# Nanobody design against a DUF2922 domain-containing protein from Bacillota

Target sequence: MAQILEMSFQNESGRTTRIQIPDPKENLTPQEIQPVMDLVVSRNLFATSGGDIVKALGARILIRDAVEIIPGE

Starting nanobody, numbered sequentially along the chain: QVQLVESGGGSVQAGGSLRLSCAASGVISSFVVIGWFRQAPGKQREFVAAILISLGGTYYADSVKGRFTITRDNAKNTMYLQMDSLKPEDTAVYYCNADKRDSRGKKDEYWGQGTQVTVSS

Predicted starting complex, target first:
Amino acid sequence: MAQILEMSFQNESGRTTRIQIPDPKENLTPQEIQPVMDLVVSRNLFATSGGDIVKALGARILIRDAVEIIPGE
Amino acid sequence: QVQLVESGGGSVQAGGSLRLSCAASGVISSFVVIGWFRQAPGKQREFVAAILISLGGTYYADSVKGRFTITRDNAKNTMYLQMDSLKPEDTAVYYCNADKRDSRGKKDEYWGQGTQVTVSS
Repeated sequence: MAQILEMSFQNESGRTTRIQIPDPKENLTPQEIQPVMDLVVSRNLFATSGGDIVKALGARILIRDAVEIIPGE
Repeated sequence: QVQLVESGGGSVQAGGSLRLSCAASGVISSFVVIGWFRQAPGKQREFVAAILISLGGTYYADSVKGRFTITRDNAKNTMYLQMDSLKPEDTAVYYCNADKRDSRGKKDEYWGQGTQVTVSS
């Protein structure tokens, strides 16, 4: 099962920037995620074309799974 | 105290490859984020790639995604930046960077002294 960690931030323009990290650790906790989000804001680690990141908005795990409908080879 | 030492820079023709190394005097797995930044003459320092150690993932700037690969070797306390399909626009001083803590008043952030990468057309 593929997982993606999506962290959402607000940039200087007031728009949302979403940063997706593929294949994160399993069973991530808020205590593991929050310090990284704080570093992104305080150090502007992931500079974007949409301006500096100024605020963390939240994070979620996107889970992708597939069910075979027509079995393949 | 943590020291970061870059190596592997040099000159290559466009389309070539280089592998940068960053050796750390501390335990690399104890950092929250480690990565690479670069600064071309007359430009601001820009993010290149990072390993989000606490989260178990990597992240790349759009300009290098698909061409650069960041990895680490915990046994050697070293991280690497494999740079393939190099372009003249990649010419810069490359800095390794590490942060042991989240956003605190006193930052526990460390920088290497930089290694020059020059890509000729």

All structures and effects described here are computed predictions, and none has been checked by experiment.

## Trial 1: L52->T/N97->G

L52->T/N97->G sharply reduces predicted binding relative to the starting design, which remains the current lead. In the lead, L52 in CDR2 rests against target strand residue I21, and N97 in CDR3 hydrogen-bonds to target helix residue R43. Threonine offers less nonpolar surface and glycine has no side chain to bond with. The variant cannot be placed reliably, so either loss could be responsible.

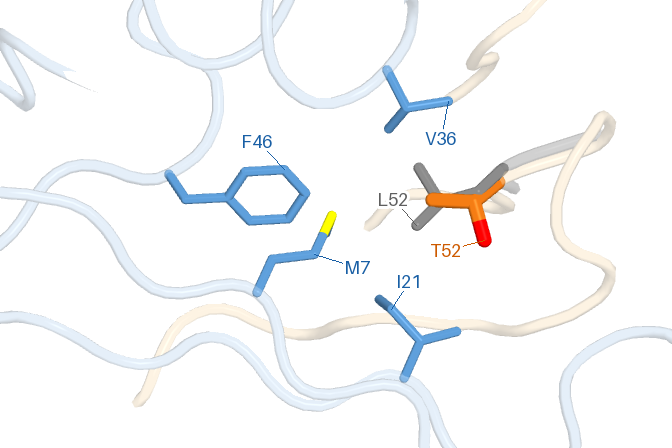
L52->T beside target M7, I21, V36 and F46, with the old side chain gray, the new one orange and target residues blue. The close-ups each come from a single predicted structure, whose polar contacts are dashed; some don't hold up in repeat predictions, and the text doesn't count them.

## Trial 2: S54->Y/D102->Y

With S54->Y/D102->Y, predicted affinity is lower. S54 in CDR2 makes a backbone hydrogen bond to target loop residue K25, while D102 in CDR3 only grazes target P35 and D38. A bulky ring may fit poorly at either site, but the binding mode is too uncertain to tell.

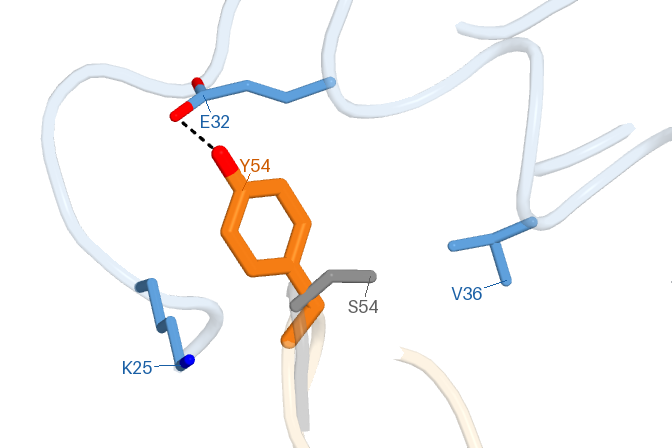
S54->Y with target K25, E32 and V36.

## Trial 3: G56->F/S103->L

G56->F/S103->L leaves predicted binding essentially unchanged and is not kept. F56 lies against target K25, which the glycine only brushed, and binder L52 gains contact with target V36. L103 loses the serine's faint contact with target D38. Extra hydrophobic bulk at these peripheral sites appears to offer little.

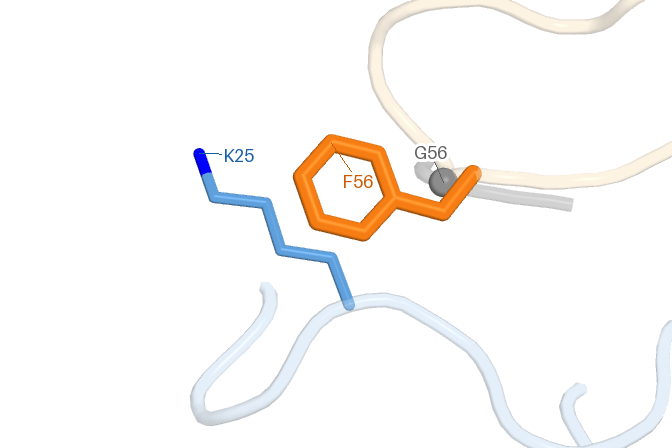
G56->F next to target K25.

## Trial 4: L55->A/G57->S

After L55->A/G57->S, the modelled interface deteriorates severely, with no dependable pose. In the lead, L55 of CDR2 sits among target L5, M7, L28, I33 and V36 and forms a backbone-to-backbone hydrogen bond with target K25. Alanine would leave much of that hydrophobic pocket empty. Replacing G57, which skims target I21 and P22, may also contribute.

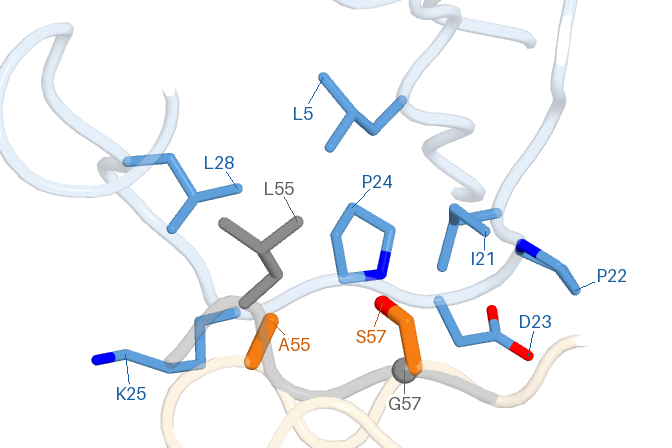
L55->A/G57->S superimposed on the lead's pose, with target L5, I21, P22, K25 and L28.

## Trial 5: L52->I/G57->V

Predicted affinity is much lower for L52->I/G57->V, and its pose is uncertain. Isoleucine keeps the hydrophobic character that suits target I21, but branches closer to the backbone. Valine adds bulk where G57 passes target I21 and P22. Either change could distort CDR2.

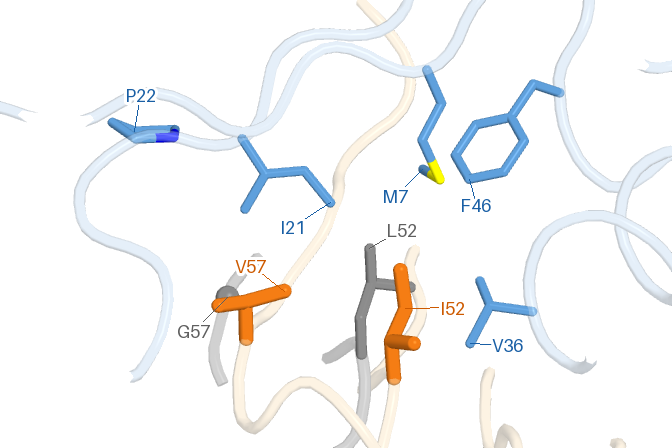
L52->I/G57->V with target M7, I21, P22, V36 and F46.

## Trial 6: G57->N/D102->V

G57->N/D102->V greatly reduces predicted binding and yields no trustworthy pose, although both original residues make only marginal contacts. Serine, valine and asparagine at binder position 57 have all accompanied large losses. The loop may need glycine's small size or backbone freedom, though each variant carries a second mutation.

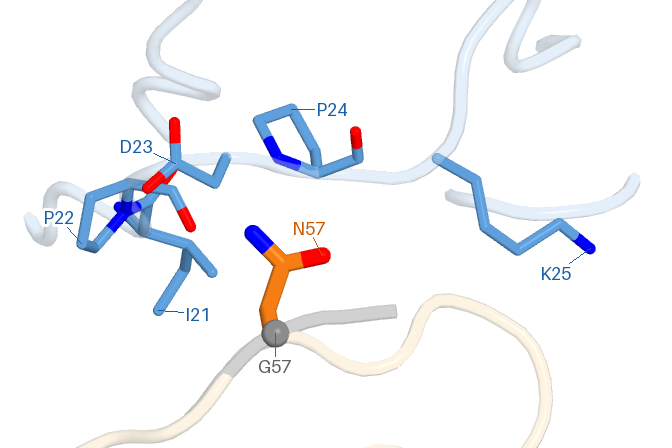
G57->N superimposed on the lead's pose, near target I21, P22, D23, P24 and K25.

## Trial 7: Y59->I/N97->D

Predicted binding is about the same with Y59->I/N97->D, so the lead stays. Y59 in CDR2 covers target I19, I21 and F46, whereas isoleucine reaches only F46. D97 turns the hydrogen bond to target R43 into a salt bridge, and binder I53 gains a backbone hydrogen bond to target K25. These gains may offset the lost packing.

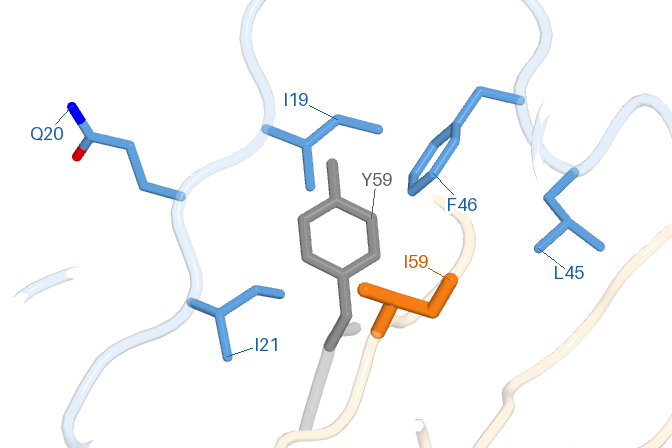
Y59->I with target I19, I21, L45 and F46.

## Trial 8: G56->V/D99->Y

The modelled interface deteriorates markedly with G56->V/D99->Y, and the pose becomes unreliable. D99 in CDR3 lies against target L39 and forms a salt bridge with target R43, which tyrosine cannot reproduce. Since position 56 accepted phenylalanine, D99->Y is the likelier cause, though valine's branching could strain CDR2.

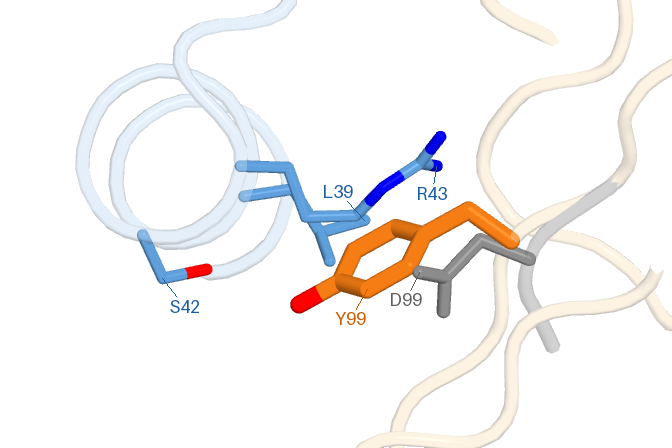
D99->Y superimposed on the lead's pose, with target L39, S42 and R43.

## Trial 9: D99->E/E109->I

D99->E/E109->I lowers predicted affinity. In the lead, both CDR3 residues form salt bridges with target R43. Glutamate keeps the charge at 99 but lengthens the side chain, while isoleucine removes the charge at 109. Disrupted pairing with the arginine is plausible, but there is no reliable pose to confirm it.

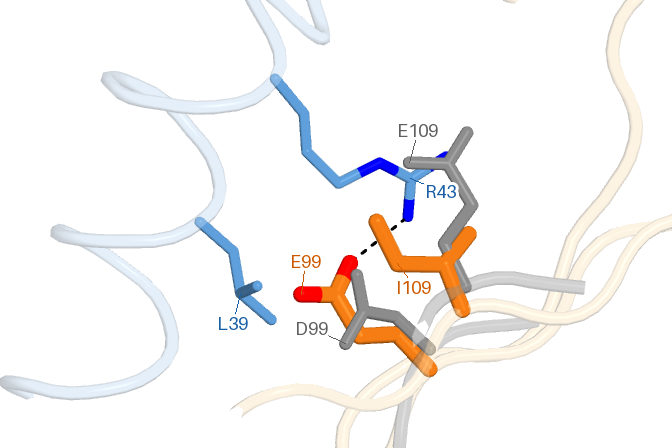
D99->E/E109->I beside target L39 and R43.

## Trial 10: L52->E/G56->S

For L52->E/G56->S, predicted binding is heavily reduced and no convincing pose emerges. Glutamate would put a charge where leucine meets hydrophobic target I21, a probably costly place to bury one. The effect of serine beside the target's K25 loop cannot be separated from this.

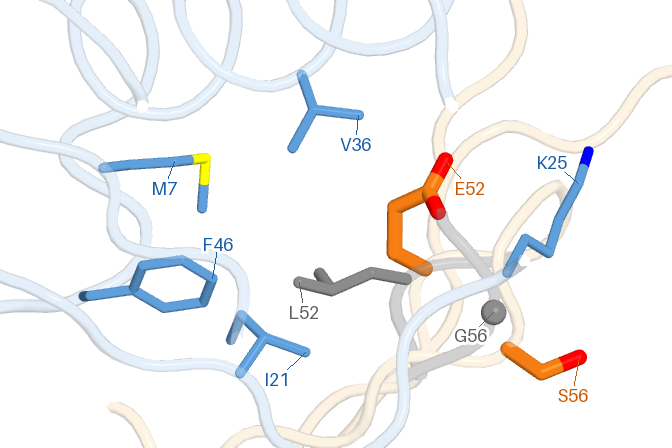
L52->E/G56->S superimposed on the lead's pose, with target M7, I21, K25, V36 and F46.

## Trial 11: R101->F/K107->P

With R101->F/K107->P, the modelled interface improves, and this variant becomes the current lead. The old CDR3 residues R101 and K107 hardly reach target L39 and S42, respectively. Now F101 lies on target P35 and L39, and P107 also meets L39. Binder L55 trades contact with target M7 for E32.

Nonpolar rings probably suit this helix face better than flexible, charged chains, and proline may stiffen the loop. Neither mutation can be credited alone.

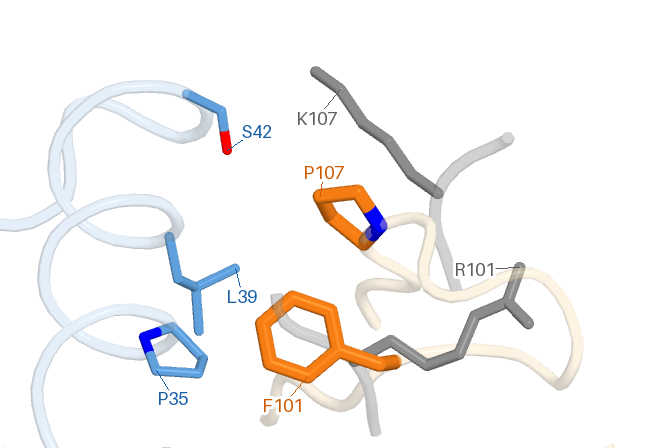
R101->F/K107->P with target P35, L39 and S42.

## Trial 12: L55->F/E109->S

Predicted affinity falls with L55->F/E109->S. F55 occupies much the same pocket as leucine, reaching target M7 instead of E32 and keeping its backbone bond to target K25, but binder S54 loses its own bond to K25. S109 offers target R43 only a hydrogen bond in place of a salt bridge and packing. These weaker polar interactions may explain the decline.

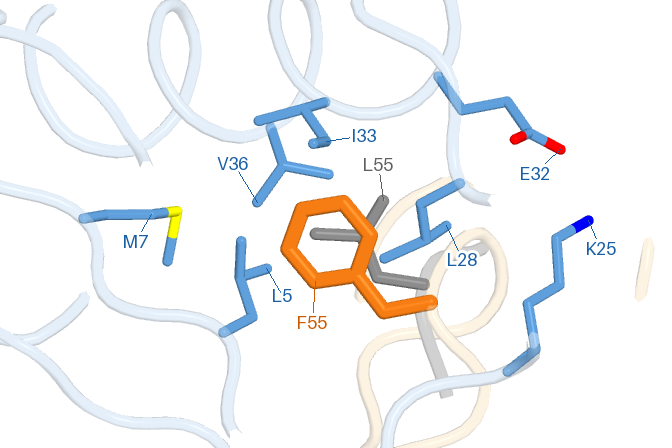
L55->F among target L5, M7, K25, L28, I33 and V36.

## Trial 13: Y59->M/D99->N

Y59->M/D99->N makes little difference to predicted binding and is not adopted. Methionine retains target I19 and I21 but loses F46. N99 still lies against target L39 and hydrogen-bonds to target R43, suggesting that a short polar side chain can serve here without a charge.

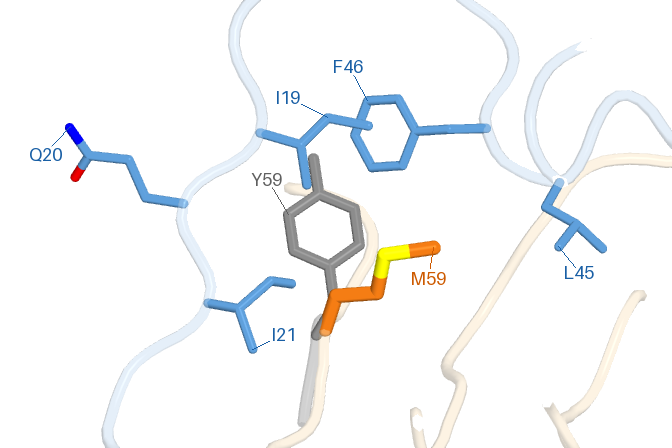
Y59->M with target I19, I21, L45 and F46.

## Trial 14: Y59->R/D99->L

Y59->R/D99->L gives a far lower predicted affinity. R59 keeps tyrosine's packing partners and adds a hydrogen bond to the backbone of target Q20, but brings charge onto a hydrophobic patch. L99 leaves target L39 and R43 for L45, with which binder V33 loses contact. Both the misplaced charge and the lost salt bridge could matter.

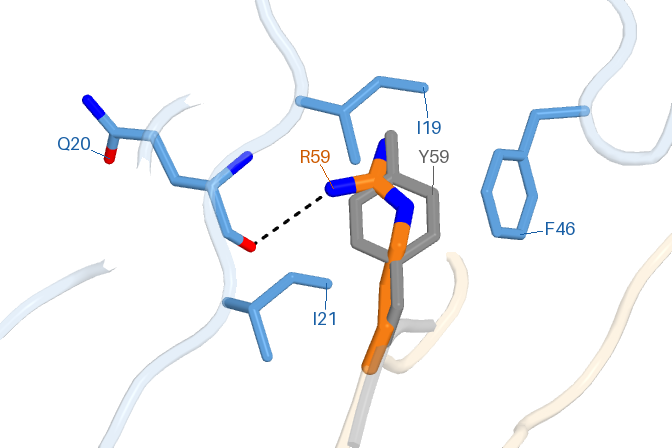
Y59->R with target I19, Q20, I21 and F46.

## Trial 15: D99->N/F101->Y

D99->N/F101->Y improves predicted binding, and both mutations pass into the new lead. Y101 preserves the ring's packing on target P35 and L39 and adds a hydrogen bond to the P35 backbone. N99 again exchanges the salt bridge to target R43 for a hydrogen bond. Binder P107 gains a backbone hydrogen bond to R43, and binder A50 meets target F46. As D99->N appeared in a neutral pair earlier, the tyrosine hydroxyl is the likelier contributor, though it is not tested alone.

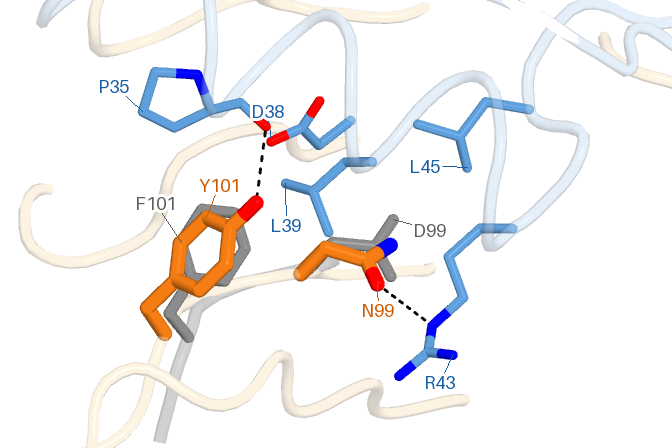
D99->N/F101->Y with target P35, L39 and R43.

## Trial 16: L52->F/E109->R

Predicted binding is reduced by L52->F/E109->R. Where leucine met only target I21, F52 reaches M7, I21, V36 and F46. R109 packs against target R43 and hydrogen-bonds to its backbone, but replaces a complementary charge with a like one. That reversal may outweigh the broader hydrophobic contact.

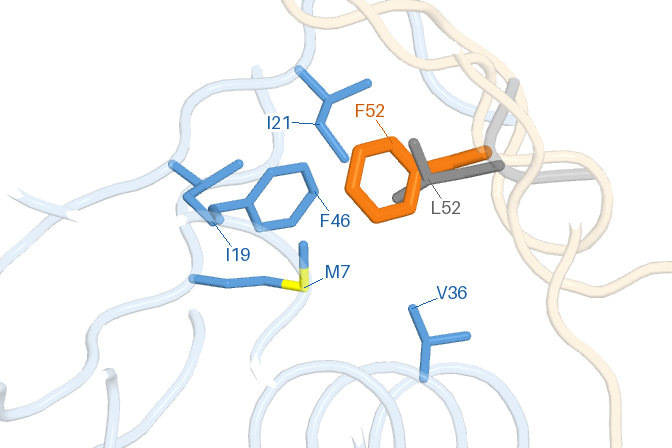
L52->F among target M7, I19, I21, V36 and F46.

## Trial 17: V33->I/L52->F

Predicted affinity is higher with V33->I/L52->F, which becomes the current lead. In CDR1, binder I33 extends valine's contact with target L45 to V36 and L39. F52 again spans target M7, I21, V36 and F46, while binder Y59 gives up I21 and binder P107 loses its bond to target R43.

The larger side chains appear to fill the hydrophobic space between the target's strands and helix more completely. This also points to E109->R as the liability in the previous trial, although the separate contributions of I33 and F52 are unknown.

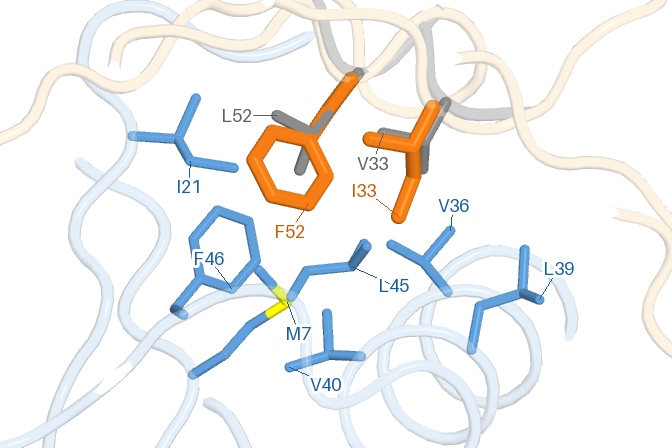
V33->I/L52->F with target M7, I21, V36, L39, L45 and F46.

## Trial 18: I53->V/K100->G

With I53->V/K100->G, predicted binding stays roughly level, and the lead is retained. V53 just brushes target K25, where isoleucine had no stable contact, and position 100 grazes target L39 either way. Binder N99 and P107 gain hydrogen bonds to target R43, perhaps balancing the loss of the E109 salt bridge and of P107's contact with L39.

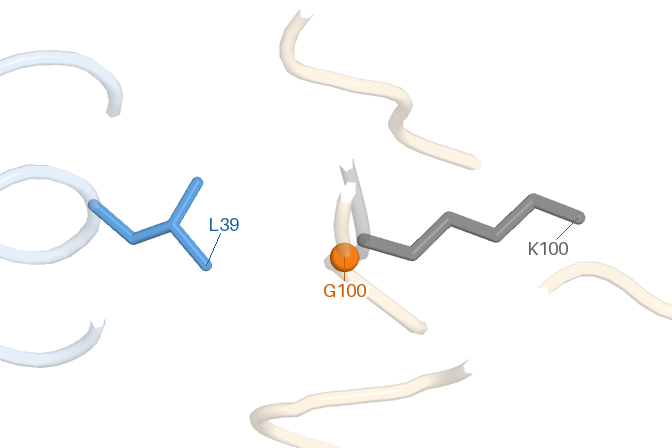
K100->G near target L39.

## Trial 19: D108->I/E109->R

The modelled interface deteriorates with D108->I/E109->R, and the pair is dropped. D108 has no consistent target contact, and isoleucine only skims target R43. R109 bonds to the R43 backbone but replaces the salt bridge with two nearby positive charges, a likely source of repulsion. Binder N99 also loses packing on R43, and P107 on target L39.

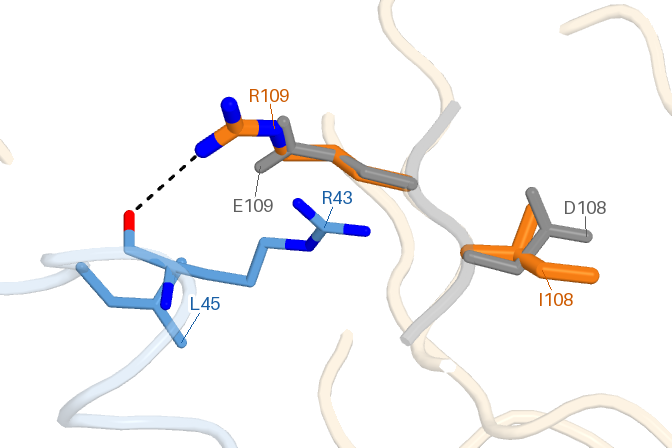
D108->I/E109->R with target R43 and L45.

## What the predictions favor

The best design is the lead from trial 17, carrying V33->I/L52->F/D99->N/R101->Y/K107->P. Its interface is confidently modelled, and its predicted binding is greatly improved over the start.

Final sequence: QVQLVESGGGSVQAGGSLRLSCAASGVISSFVIIGWFRQAPGKQREFVAAIFISLGGTYYADSVKGRFTITRDNAKNTMYLQMDSLKPEDTAVYYCNANKYDSRGKPDEYWGQGTQVTVSS

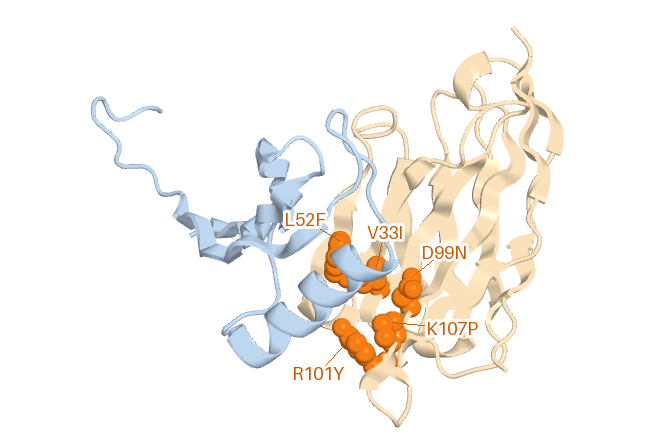
The whole final complex, with the target pale blue, the binder pale orange and side chains that differ from the start as orange spheres.

The predictions favor broad hydrophobic coverage. Binder L55 fills the pocket of target L5, M7, L28, I33 and V36 while pairing with the K25 backbone, and an aromatic F52 bridges target M7, I21, V36 and F46. Binder V32 and I33 cover target V36 and L39, with framework F37 and F47 against target L45 and F46. Position 59 appears to accept tyrosine, isoleucine or methionine.

Along the helix, the models favor binder Y101, which combines packing with a hydrogen bond to the target P35 backbone, and P107 against target L39. Target R43 is best matched by an acidic E109 and short polar residues at binder positions 97 and 99.

The predictions argue against replacing binder G57, shrinking L55, putting threonine, isoleucine or glutamate at 52, introducing arginine at 59, or placing larger side chains at 99. Every replacement of E109 also accompanies reduced predicted binding. Because all mutations come in pairs, these warnings are firmest where the pattern recurs with different partners, as at positions 57 and 109.